Student: The target is a histidine triad protein from Eubacteriales, possibly just one domain of it. Its sequence is: MGCMYCEENENLALLMAPICELPSSRVYLFRNQAYRGRCVVAARNHAEELYELSDEELQGFMQDVKRVCRAVAGTVHPEKINLGLYGDTCKHVHWHIVPKQKDGPDFGGVFQMQPQPQVLLSDAEFETLIEQIREKL

The starting binder is an antibody Fv, numbered sequentially along each chain: VH: EVQLVESGGGLVQPGGSLRLSCAASGFKLFYSAIHWVRQAPGKGLEWVAYIRVFIGIKYYADSVKGRFTISADTSKNTAYLQMNSLRAEDTAVYYCARSNILGIRYTNAFDYWGQGTLVTVSS VL: DIQMTQSPSSLSASVGDRVTITCRASQSISNYLAWYQQKPGKAPKLLIYSASTLQSGVPSRFSGSRSGTDFTLTISSLQPEDFATYYCQQRDSSFTWTFGQGTKVEIK

Here is the predicted structure of the unmutated complex.
Amino acid sequence: MGCMYCEENENLALLMAPICELPSSRVYLFRNQAYRGRCVVAARNHAEELYELSDEELQGFMQDVKRVCRAVAGTVHPEKINLGLYGDTCKHVHWHIVPKQKDGPDFGGVFQMQPQPQVLLSDAEFETLIEQIREKL
Amino acid sequence: EVQLVESGGGLVQPGGSLRLSCAASGFKLFYSAIHWVRQAPGKGLEWVAYIRVFIGIKYYADSVKGRFTISADTSKNTAYLQMNSLRAEDTAVYYCARSNILGIRYTNAFDYWGQGTLVTVSS
Amino acid sequence: DIQMTQSPSSLSASVGDRVTITCRASQSISNYLAWYQQKPGKAPKLLIYSASTLQSGVPSRFSGSRSGTDFTLTISSLQPEDFATYYCQQRDSSFTWTFGQGTKVEIK
Repeated sequence: MGCMYCEENENLALLMAPICELPSSRVYLFRNQAYRGRCVVAARNHAEELYELSDEELQGFMQDVKRVCRAVAGTVHPEKINLGLYGDTCKHVHWHIVPKQKDGPDFGGVFQMQPQPQVLLSDAEFETLIEQIREKL
Repeated sequence: EVQLVESGGGLVQPGGSLRLSCAASGFKLFYSAIHWVRQAPGKGLEWVAYIRVFIGIKYYADSVKGRFTISADTSKNTAYLQMNSLRAEDTAVYYCARSNILGIRYTNAFDYWGQGTLVTVSS
Repeated sequence: DIQMTQSPSSLSASVGDRVTITCRASQSISNYLAWYQQKPGKAPKLLIYSASTLQSGVPSRFSGSRSGTDFTLTISSLQPEDFATYYCQQRDSSFTWTFGQGTKVEIK
């Protein structure tokens, strides 16, 4: 039972910090801000495939994703938001919300799961970004 | 039920050290920010320190910066305040308090408080 | 640093009175303002957060409002259990939390 989203363990803490809980999900800010504003939206309950969610759960989950996309767009003003749902390593259903800038990394291509070099914000910048996104939810 | 219980207060000489503990129950520190707030006898409230527990982000009041260190041990669900180079003006009741950082409408307020532990710095 | 000026420092009132307490910020701040009640020998209790949102379990006679840099706590009809000291609290952009000086509400 090593699901980092369910256990909220040290492995999760190495990658991201919580922004808030939404009705059907938990929302996190990714620590590596190479794509500034990159978030993760994890389903509230453990499900390993998107199709395992009931219609009601799925509708709520995707409404939460839409809400986060809007908040991120209003915070960092991207040219486009990329969405990715993977799970090869952590099966708990989660969306990557990846803002792309026209003059930024990987515009026109596929975003990297672990982009290099890492871009780590200062503590104050990171906490401020969390608050800015949360205020727009 | 959510509880915070402070311990470790007592009498200490100026220049001494003391470690306060804040044991949490009814919630995980992982989703919390923990504050220390102190109140000198007959005085108002003074914020001392903050930790966003999961990621270890910390802030301190200028009056204690360099002397106090806030920390947490999530395996024990406990936060700490290490107080070094204590001065008479550090004499106070020390409260730990929680900020709920997961609610969409919760912002920087302290929704649960412990009952406090007294620190007396005196010759 | 943002200074919080809380007024009055004390007041006397009777049960049933409408009581108003103000906090003024030295410069514009967000809605990150909270109000607390503290009784002697007890820890503070959160009443209102985000300037105007009532904490769960707090009676509806408490309310908060904002006008520019002025924040107000109102008790619409004072009850015997409301005699206490009240504090406002905010956080600035440098992540420093600051309390007002407190307002003691006493029975007349």

Which site are we considering?

Tutor: A surface spanning the helix around Leu12, the strand from Met16 to Leu22, and the C-terminal helix from Asp123 to Glu135. All structures and binding effects here are computed, not measured.

Student: What does heavy Y31D do?

Tutor: It gives a predicted loss. An acid replaces an aromatic ring in CDR-H1, but neither this candidate nor the start has a reliable pose, so contacts cannot explain it. The start remains the reference, our running best.

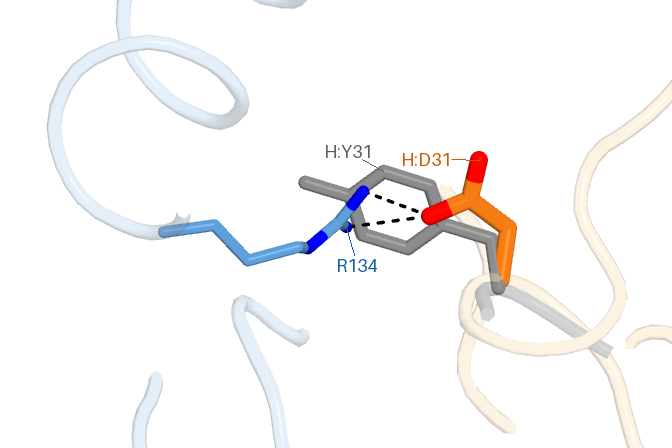
Heavy Y31D is superimposed near target Arg134, with the old side chain gray, the new one orange and the target blue. The close-ups each come from a single predicted structure, whose polar contacts are dashed; some don't hold up in repeat predictions, and the text doesn't count them.

Student: And heavy N108Y?

Tutor: The prediction is essentially unchanged. CDR-H3 trades a small amide for a ring, the pose is still uncertain, and we keep Asn108.

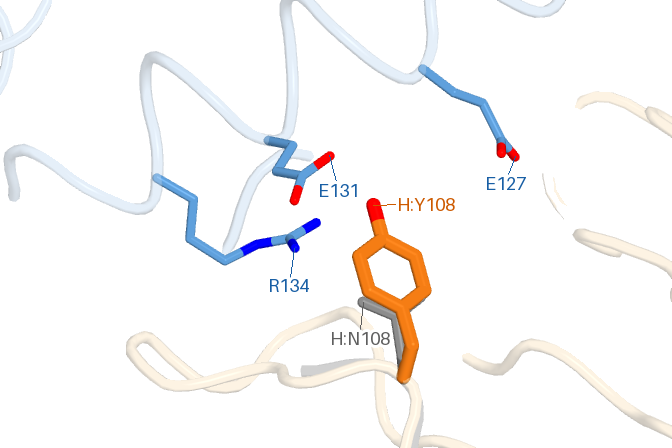
Heavy N108Y is shown with target Glu127, Glu131 and Arg134.

Student: What about heavy Y31R + heavy F54N + light Y32K?

Tutor: A predicted loss, so the reference stands. Three aromatics in CDR-H1, CDR-H2 and CDR-L1 become charged or polar, with no dependable pose to show which matters.

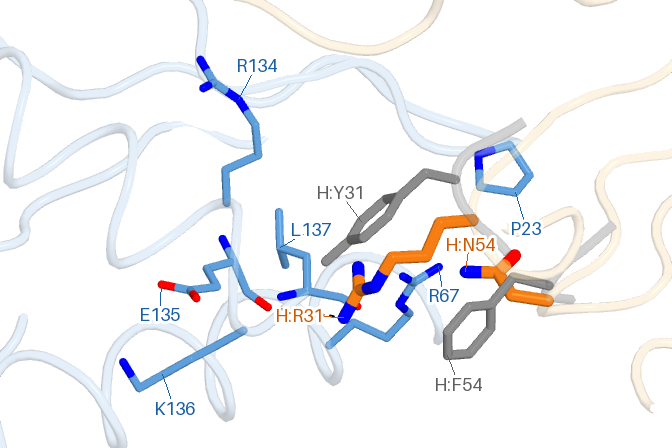
Heavy Y31R + F54N is superimposed near target Pro23, Arg67 and Arg134 to Leu137.

Student: How does heavy G103S + I104V fare?

Tutor: This brings a predicted gain and becomes the reference. A credible pose appears: in CDR-H3, Val104 rests against target Cys20 and Leu137, while Ser103 grazes Cys20 and Arg134. Replacing glycine may stiffen the loop, and valine may suit that nonpolar patch, but their effects cannot be separated.

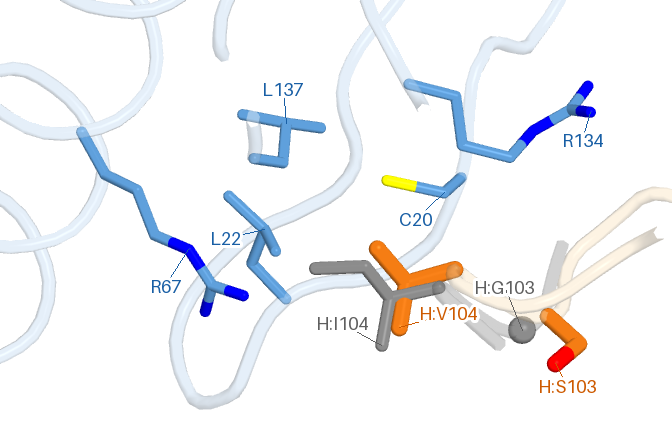
Heavy G103S + I104V is shown with target Cys20, Leu22, Arg134 and Leu137.

Student: What happens with heavy L102M?

Tutor: We get a predicted gain and carry it forward. Leucine in CDR-H3 lies against target Pro18 and Glu21, with a hydrogen bond between its backbone and Glu21's. Methionine keeps all that and also reaches Cys20, probably because its unbranched, flexible chain follows the strand more closely.

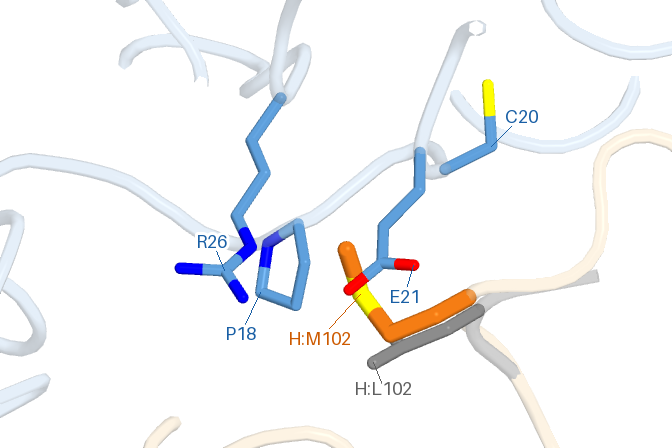
Heavy L102M is shown with target Pro18, Cys20, Glu21 and Arg26.

Student: And heavy S103E + Y106K?

Tutor: The result is a predicted loss, and we keep neither. Tyr106 in CDR-H3 leans on target Arg134, whereas lysine finds no steady partner. Glu103 only brushes Arg134 and misses Cys20. Heavy Arg52 and Tyr59 also lose contacts with target Glu127, and Val104 with Leu137, suggesting a wider disturbance.

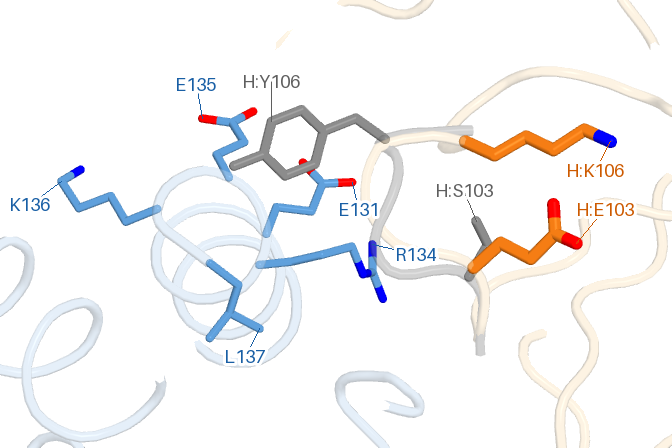
Heavy S103E + Y106K is shown with target Glu131 and Arg134 to Leu137.

Student: What does heavy F30E do?

Tutor: It causes a large predicted loss, so Phe30 stays. That CDR-H1 ring sits against target Glu8, and with glutamate the pose becomes unreliable. Placing an acid beside target Glu7 and Glu8 plausibly causes repulsion.

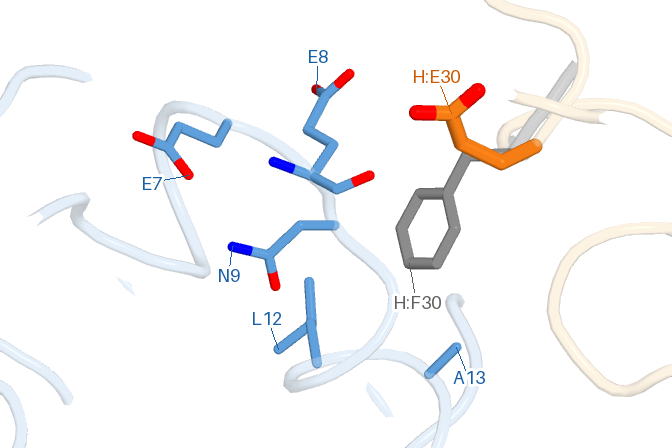
Heavy F30E is superimposed near target Glu7, Glu8, Asn9, Leu12 and Ala13.

Student: And heavy Y31N?

Tutor: That is a predicted gain, and our new reference. Tyrosine simply lies against target Glu8, while asparagine hydrogen-bonds to it. A neutral donor may suit this acidic neighbor better than the ring or the earlier aspartate.

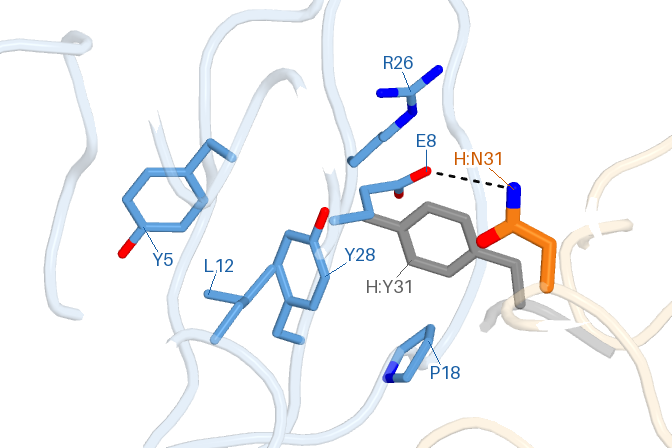
Heavy Y31N is shown with target Glu8, Leu12, Pro18 and Tyr28.

Student: What about heavy F30R + F54D?

Tutor: A large predicted loss rules it out. Phe30's contact is with target Glu8, while Phe54 nestles among Glu8, Leu12, Ala13, Ala17 and Pro18. The candidate has no trustworthy pose. Putting a charge into that mostly nonpolar patch is the likelier cause, though Arg30 may contribute.

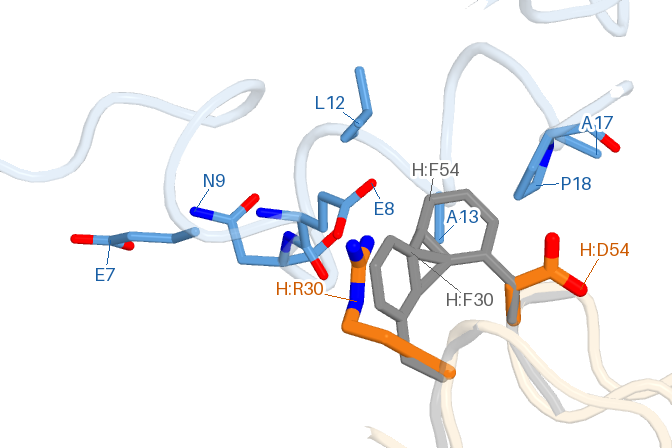
Heavy F30R + F54D is superimposed near target Glu8, Leu12, Ala13, Ala17 and Pro18.

Student: How about heavy F54W + light Y32K?

Tutor: The pair shows a predicted loss and is dropped. Tryptophan retains phenylalanine's partners, adds target Tyr28 and hydrogen-bonds to the Met16 backbone. Light Lys32 turns tyrosine's hydrogen bond with target Glu135 into a salt bridge. Heavy Lys28 and Phe30 gain contacts too, so the contacts do not explain this result.

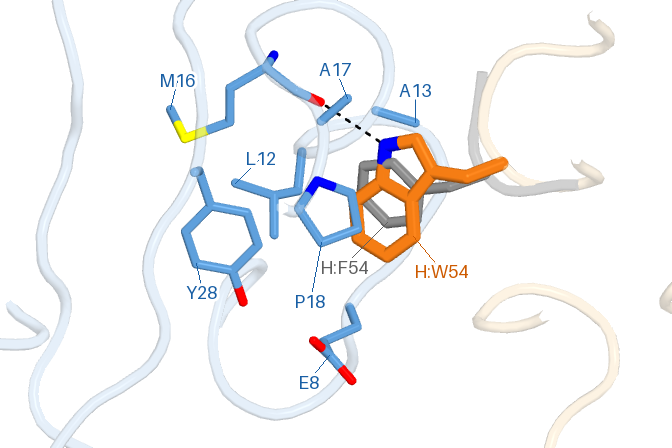
Heavy F54W is shown with target Leu12, Met16, Ala17, Pro18 and Tyr28.

Student: And heavy F30K + heavy R105D + light T53S?

Tutor: Together they yield a predicted gain, and all enter the reference. Lys30 preserves the packing against target Glu8 and adds hydrogen bonds to the Glu7 and Glu8 backbones, a sensible setting for a positive donor. Heavy position 105 in CDR-H3 and light position 53 in CDR-L2 have no steady target contact before or after. Lys30 offers the visible explanation, but its share is not isolated.

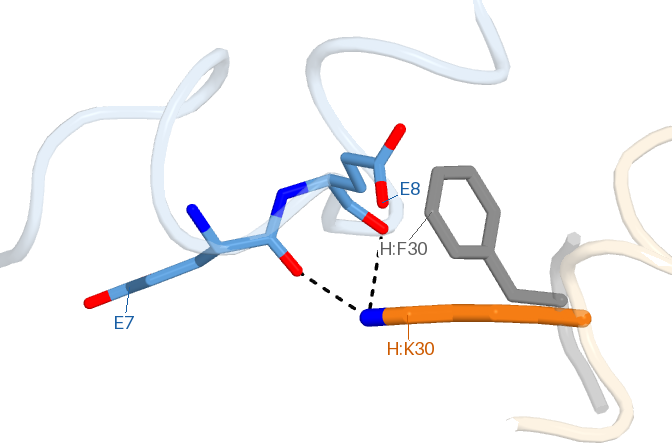
Heavy F30K is shown with target Glu7 and Glu8.

Student: What does heavy Y106R do?

Tutor: It leads to a predicted loss, so tyrosine stays. The ring lies against target Arg134, which arginine hardly reaches. An aromatic face probably accommodates that positive side chain better than another positive charge does.

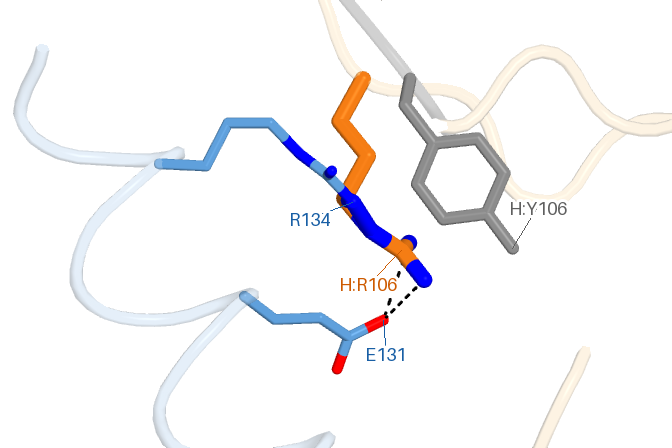
Heavy Y106R is shown with target Glu131 and Arg134.

Student: And heavy Y59T?

Tutor: Here there is a predicted gain, which we keep. Tyr59 in CDR-H2 hydrogen-bonds to target Glu127 and the Ala124 backbone, while threonine makes no lasting contact. Heavy Arg52 also loses its bond to the Pro18 backbone. However, heavy Val104's backbone now bonds to Arg134, and light Phe95 shifts from Ala124 to Thr128. The smaller residue may let the binder settle differently, though the contacts alone leave the gain unclear.

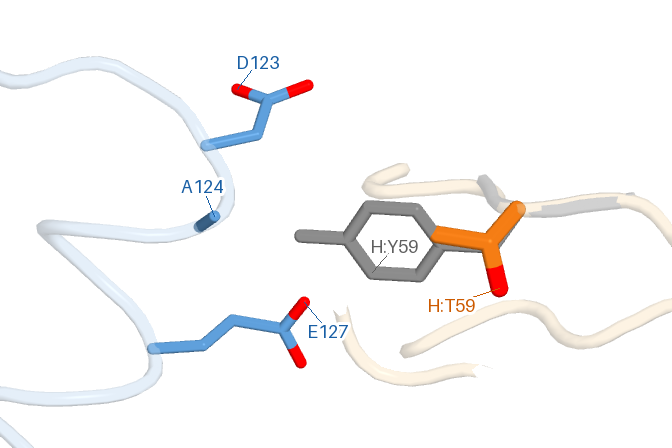
Heavy Y59T is shown with target Asp123, Ala124 and Glu127.

Student: What about heavy N31Y + heavy D105R + light R91Q?

Tutor: The predicted loss is large, and the reference holds. No reliable pose remains. In the reference, heavy Asn31 now only skims target Glu8 and Asp105 skims Arg134, but light Arg91 in CDR-L3 forms a salt bridge with Glu131. Neutral glutamine cannot supply that charge pairing, although the two reversions may also matter.

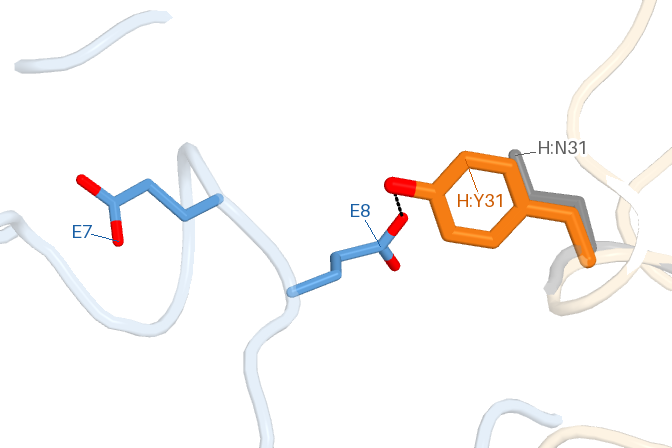
Heavy N31Y is shown with target Glu7 and Glu8.

Student: And heavy Y106K alone?

Tutor: It produces a large predicted loss and is discarded. Tyr106 holds target Arg134 through both packing and a backbone hydrogen bond, and lysine keeps neither. Heavy Val104 loses Leu137 and Asn108 loses its bond to Glu131. New packing by heavy Lys30 on Glu8 and Thr107 on Arg134 apparently cannot compensate. As with arginine here, losing the ring and adding like charge may both hurt.

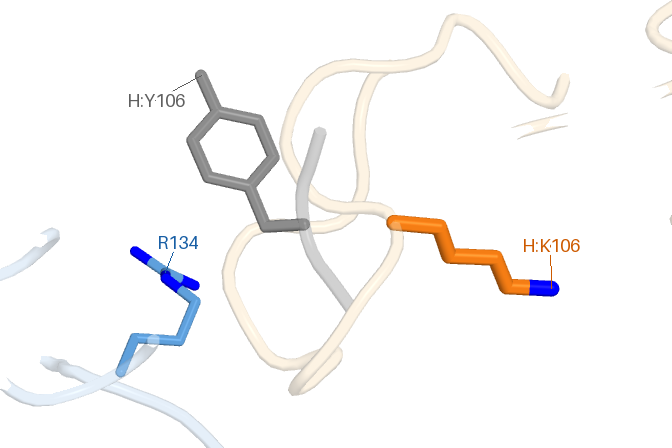
Heavy Y106K is shown with target Arg134.

Student: Which design comes out best overall?

Tutor: The one carrying heavy F30K + Y31N + Y59T + L102M + G103S + I104V + R105D and light T53S. It shows a large predicted gain over the start, with a confidently modelled interface: VH: EVQLVESGGGLVQPGGSLRLSCAASGFKLKNSAIHWVRQAPGKGLEWVAYIRVFIGIKTYADSVKGRFTISADTSKNTAYLQMNSLRAEDTAVYYCARSNIMSVDYTNAFDYWGQGTLVTVSS VL: DIQMTQSPSSLSASVGDRVTITCRASQSISNYLAWYQQKPGKAPKLLIYSASSLQSGVPSRFSGSRSGTDFTLTISSLQPEDFATYYCQQRDSSFTWTFGQGTKVEIK

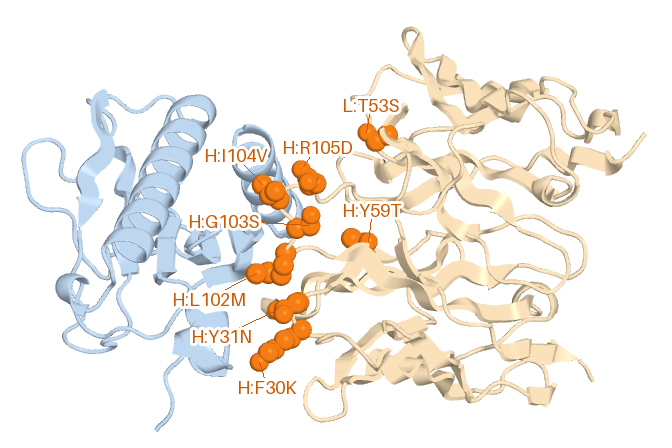
The final complex shows the target in pale blue and the binder in pale orange, with substituted side chains as orange spheres.

Student: So what does this target want from a binder?

Tutor: The predictions favor nonpolar side chains along the strand. Heavy Phe54 covers target Leu12 through Pro18, Ile55 meets Ala17 and Phe126, Met102 spans Pro18 to Glu21, and Val104 meets Cys20, Leu22 and Leu137.

They favor donors and positive charges at the target's acids. Heavy Lys30 serves the backbone of Glu7 and Glu8, with a neutral amide preferred at heavy 31. Heavy Tyr50 and Arg52 bond to Glu127, with heavy Ile57 and light Phe95 packed alongside. Heavy Asn108, light Arg91 and light Tyr32 engage Glu131, and Tyr32 also reaches Glu135. Several of these roles rest on the modelled pose alone.

Target Arg134 is best met by the ring of heavy Tyr106, and threonine beats tyrosine at heavy 59. The predictions argue against acids at heavy 30 or 31 and positive charges at heavy 106. Less certainly, since these changes come in combinations, they discourage replacing heavy Phe54, light Tyr32 or light Arg91.